Interviewer: The target is a DUF659 domain-containing protein from Rhizophagus irregularis, possibly just one domain of it: MQSISNEDQQELEFLLDRAFYSTGIPFNTIDNENFQIFLKKACPSFKIPTQAATKNVLNKPPYFCLTSDGWSNINKEPLINYMITTPKPIFYKSVNTKKQSYNAENIAKGIEDVMIEAGINKFVAVITDNANNMKAAWRILKEKYPNKIFLGC

The starting minibinder is: MSKKEKKYIKKRIRRRAMKLFHANALALAIEQLGEKKAVDFSEKIMKTPRAKKYVKKYVDIKMSGENSLEKTDELLDEVQEFIEEEIEKLIKEQ

Designer: All the structures and outcomes here come from computational predictions of the interface, not from measurement.

Interviewer: What does L26→F do in the binder's first helix?

Designer: It is predicted to be tolerated. L26 rests against the target's I149, and the larger ring also reaches C65, A125 and L151. Meanwhile, the binder's H22, A23 and V39 each give up some packing, so the ring may be redistributing contact more than adding it. The starting sequence remains the working design.

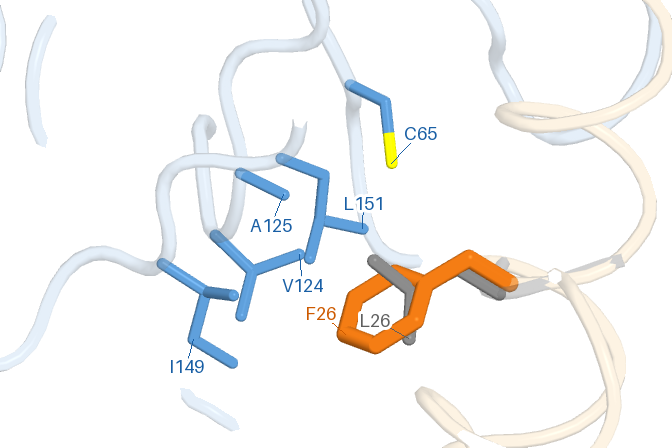
L26→F beside the target's C65, A125, I149 and L151, with the old side chain in gray, the new one in orange and target residues in blue. The close-ups each come from a single predicted structure, whose polar contacts are dashed; the discussion ignores those that don't recur across predictions.

Interviewer: What about L76→K, in the fourth helix?

Designer: Predicted affinity is about the same. Leucine lies against the target's K88 and P89. Lysine keeps the P89 contact and hydrogen-bonds to its backbone, but leaves K88, and the salt bridge from the binder's D73 to K88 disappears. The gain and losses plausibly cancel, and leucine stays.

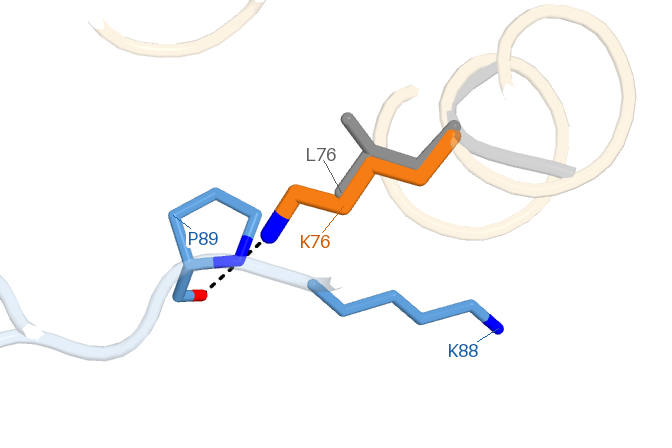
L76→K with the target's K88 and P89.

Interviewer: And R16→Y, back in the first helix?

Designer: That mutation is predicted to be damaging. R16 forms a salt bridge with the target's D69, which an uncharged tyrosine cannot do, and the ring settles against the target's M83 instead. The binder's R12 also loses its hydrogen bond to the backbone of the target's G70. New contacts farther away apparently don't compensate, so the working design keeps arginine.

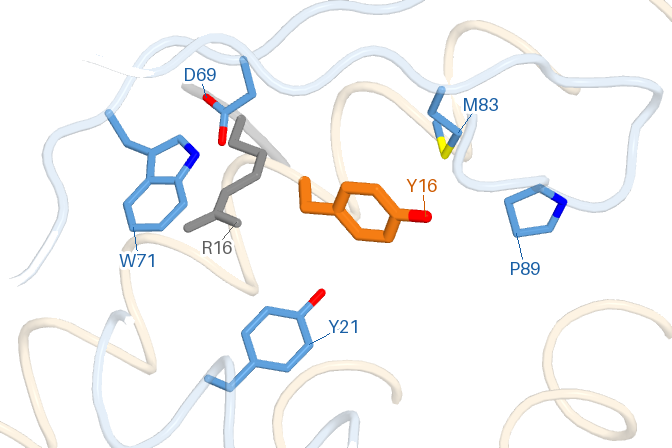
R16→Y among the target's Y21, D69, W71 and M83.

Interviewer: How does R16→M compare with the working design?

Designer: Predicted affinity is essentially unchanged. Methionine touches the target's Y21 in place of the D69 salt bridge, and the same hydrogen bond from the binder's R12 goes missing. Those losses alone therefore can't explain the tyrosine result. Perhaps this spot suits a slender, flexible chain better than a rigid ring. Methionine isn't carried forward.

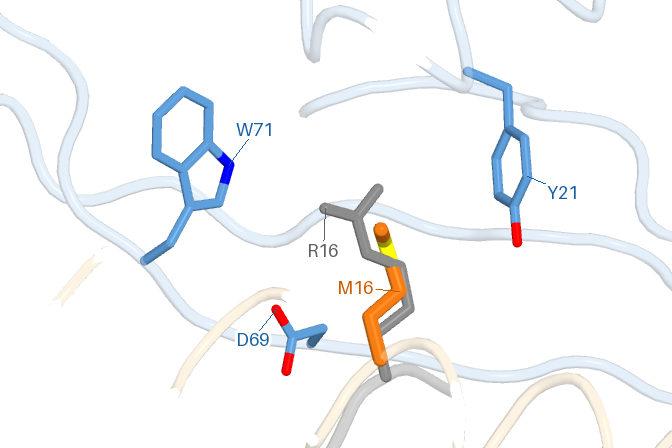
R16→M near the target's Y21, D69 and W71.

Interviewer: What happens with A23→I, further along that helix?

Designer: Predicted affinity is lower. The small alanine sits against C65 and T85 in the target's strands. Isoleucine keeps C65 and reaches T67, A125 and I127, but loses T85, while the binder's L76 comes away from the target's P89. I suspect the branched side chain is too bulky for the helix to lie as it did. Alanine stays.

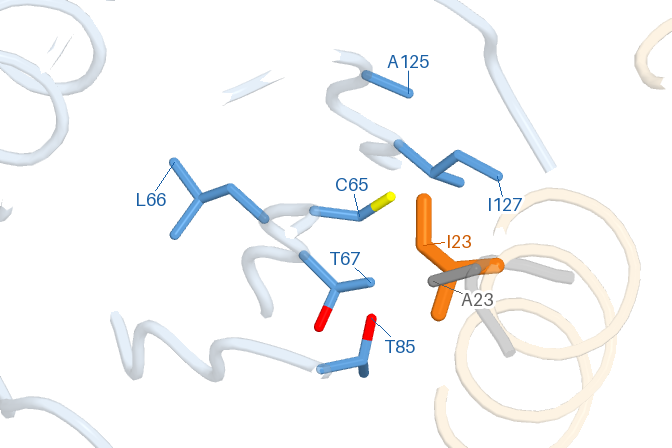
A23→I with the target's C65, T67, T85, A125 and I127.

Interviewer: What does L76→W give?

Designer: This one is predicted to be advantageous, and it becomes the working design. Tryptophan has the same target partners as leucine, K88 and P89, but its broad ring may cover the lysine's hydrocarbon stem and the proline more fully. The binder's N24 also gains a hydrogen bond to the backbone of the target's P87. That bond appears with L26→F too, without a net benefit, so it is unlikely to be the whole reason.

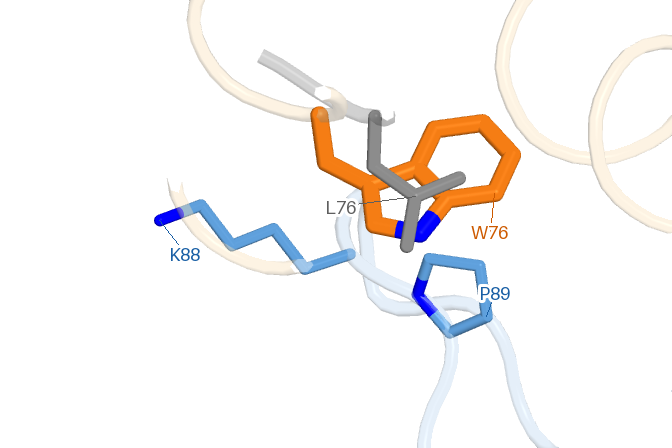
L76→W against the target's K88 and P89.

Interviewer: With W76 in place, how does R16→Y fare?

Designer: Again, predicted affinity is lower. Tyrosine now touches the target's Y21, D69 and M83, but has no salt bridge to D69. The binder's R12 keeps its contacts this time, which suggests the trouble lies with the aromatic ring replacing arginine. The working design retains R16.

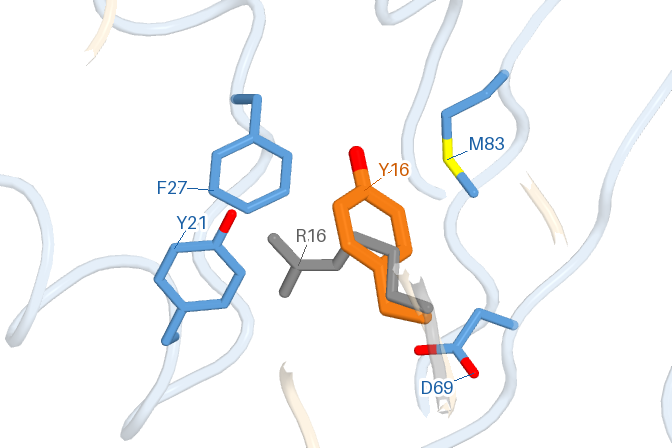
R16→Y in the W76 design, with the target's Y21, D69 and M83.

Interviewer: What about L20→V, one helical turn along?

Designer: Valine is predicted to be tolerated. L20 nestles against the target's T67, M83 and P89. The shorter side chain no longer reaches T67 but holds the other contacts, and the binder's N24 moves against the target's P87. The hydrophobic contact with M83 and P89 seems to be enough. With no clear gain, leucine stays.

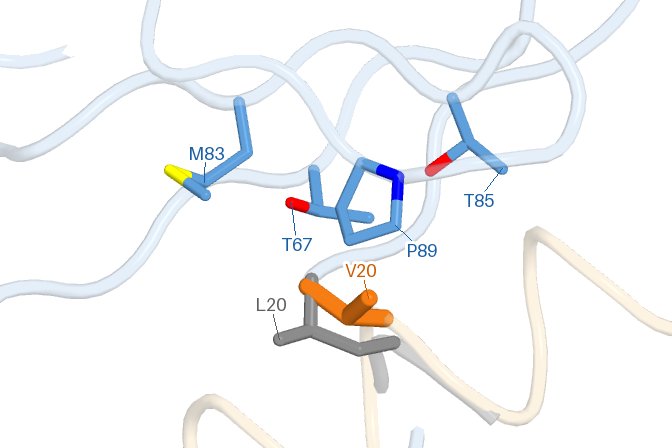
L20→V with the target's T67, M83 and P89.

Interviewer: And a larger side chain there, L20→F?

Designer: Predicted affinity hardly moves. Like valine, phenylalanine keeps the target's M83 and P89 and loses T67. The binder's R12 and K19 lose their salt bridges to the target's D69, while its R16 and N24 pick up packing on M83 and P87, respectively. The position seems to accept hydrophobic side chains of varied size. The working design is unchanged.

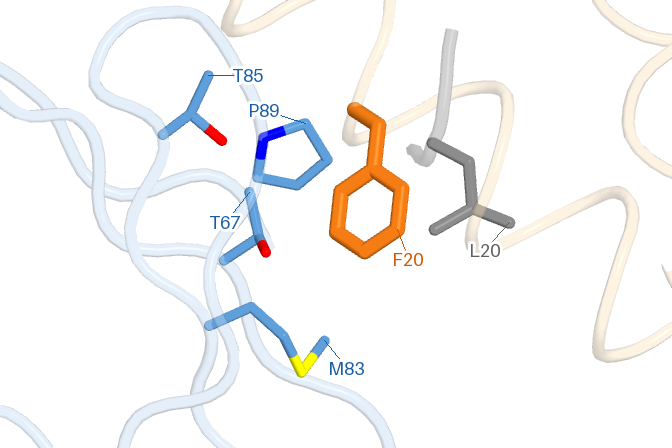
L20→F with the target's T67, M83 and P89.

Interviewer: What comes of D73→E, in the fourth helix?

Designer: The swap is predicted to be tolerated. Both acids form a salt bridge with the target's K88, whose flexible side chain can presumably adjust to the extra length. Aspartate stays.

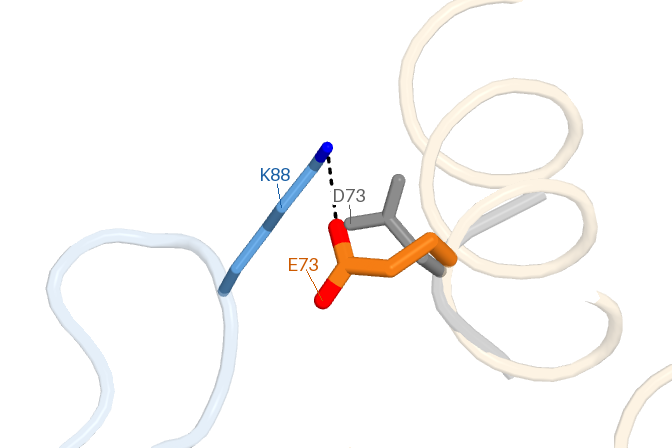
D73→E beside the target's K88.

Interviewer: And D77→Q nearby?

Designer: There is no real change in predicted affinity. D77 also pairs with the target's K88, whereas the neutral glutamine makes no lasting contact with the target. The binder's D73 is still there to meet that charge, which may make D77 dispensable. The mutation isn't adopted.

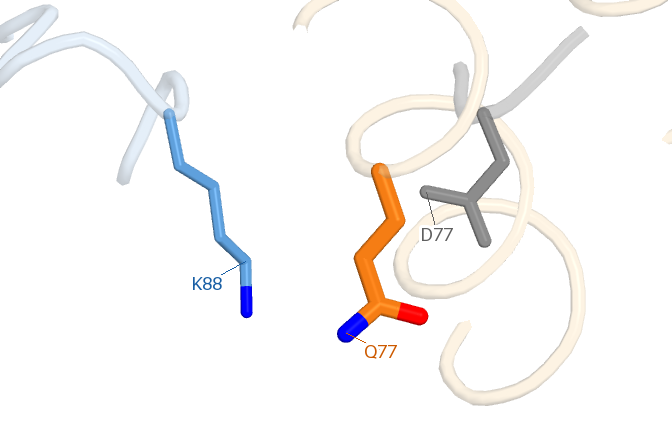
D77→Q beside the target's K88.

Interviewer: How about H22→K, in the first helix?

Designer: Predicted affinity is higher. Histidine lies against the target's I127, L151 and C153. Lysine gives up L151, keeps the others and adds a hydrogen bond to the backbone of G152. Its long stem can pack while its amino tip reaches a backbone oxygen, a likely reason for the gain. The binder's N24 also comes to rest on the target's P87. K22 joins W76 in the working design.

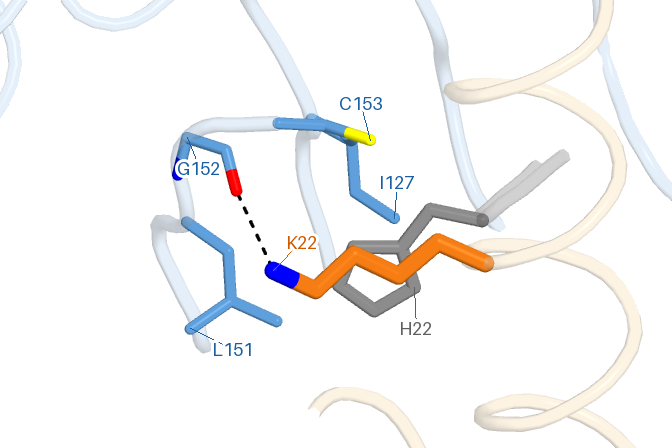
H22→K with the target's I127, L151, G152 and C153.

Interviewer: What does K19→Y do, a turn earlier?

Designer: It is predicted to be severely damaging. K19 runs along the target's T67, I127, T128, D129 and C153, hydrogen-bonds to the backbone of S68 and forms a salt bridge with D69. Tyrosine keeps much of the packing and bonds to the backbone of D129, but loses I127, the S68 bond and the salt bridge. The binder's L20 also slips off the target's T67. Although the binder's R15 now pairs with D69, this site seems to need a slim, positively charged chain. Lysine stays.

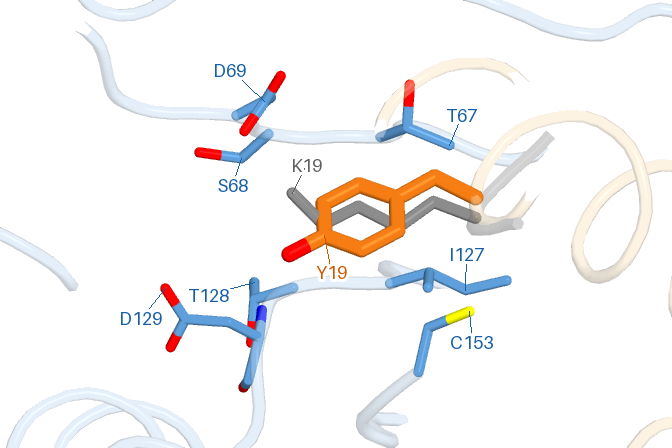
K19→Y among the target's T67, S68, D69, I127, T128, D129 and C153.

Interviewer: And A23→P?

Designer: Predicted affinity is far lower. In the working design, alanine touches the target's T85, and proline adds C65 and I127. However, the binder's K19 and K22 both lose their packing on I127, and new hydrogen bonds to the target's Y21 and T67 evidently don't make up for it. Proline lacks the backbone hydrogen a helix relies on, so it may distort the helix as well as crowd this spot, as isoleucine seems to. Alanine is kept.

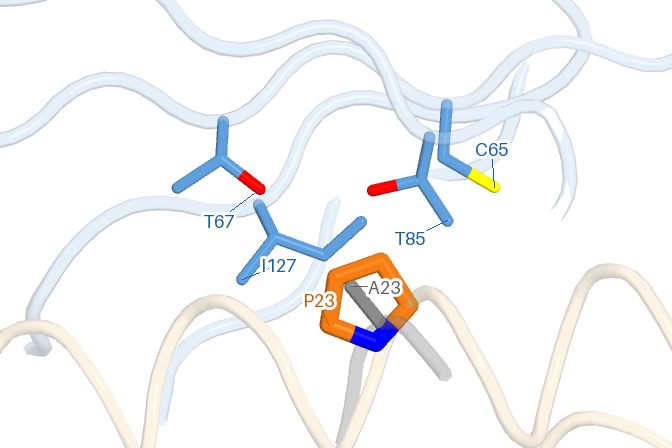
A23→P with the target's C65, T67, T85 and I127.

Interviewer: What about A27→L, a turn further on?

Designer: Leucine is predicted to be advantageous, and the working design takes it up. Alanine touches only the target's P87, whereas leucine extends across Y63, F64, C65 and T85, and the binder's A23 regains contact with C65. Leucine probably fills a largely hydrophobic space that alanine leaves open. The binder's K19 loses its hydrogen bond to the target's S68, so that bond doesn't appear essential.

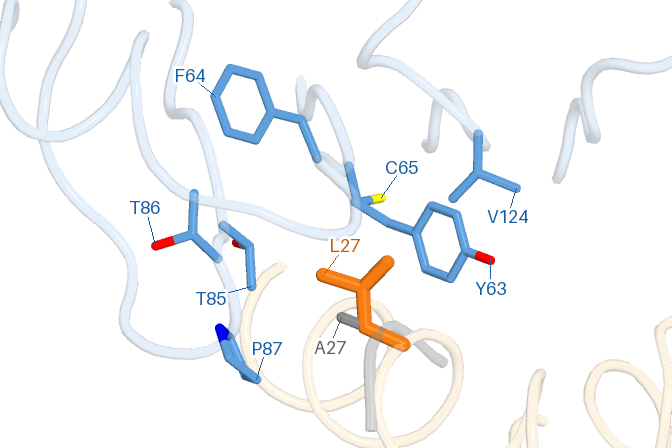
A27→L with the target's Y63, F64, C65, T85 and P87.

Interviewer: Which design comes out best overall?

Designer: The one carrying H22→K/A27→L/L76→W. Its predicted affinity is far higher than the starting design's, and its interface is modelled with confidence. Its sequence is: MSKKEKKYIKKRIRRRAMKLFKANALLLAIEQLGEKKAVDFSEKIMKTPRAKKYVKKYVDIKMSGENSLEKTDELWDEVQEFIEEEIEKLIKEQ

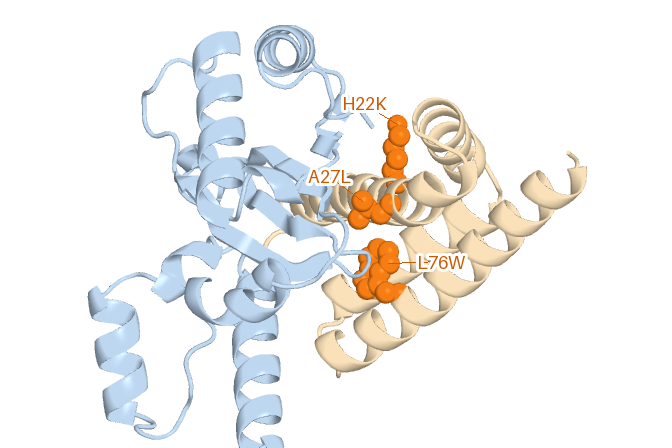
The final complex, with the target in pale blue, the binder in pale orange and the side chains that differ from the start as orange spheres.

Interviewer: So what does this target want from a binder?

Designer: The predictions favor a helix lying along the target's strands, with positive charge toward D69. On the binder, that means lysine at 19, supported by R12 and R16, though methionine can stand in at 16. Lysine is also favored at 22, where it reaches the backbone of the target's G152. Binder position 23 does best as a small alanine, while 27 benefits from a leucine that covers the target's Y63, F64, C65 and T85. Positions 20 and 26 accept the other hydrophobic side chains tried without gaining from them.

In the fourth helix, the predictions favor tryptophan at 76 against the target's K88 and P89, with either acid serving at 73 and the charge at 77 optional. They argue against tyrosine at 16 and especially 19, and against isoleucine or, above all, proline at 23. Extra bulk is favored only where the target seems to have room for it.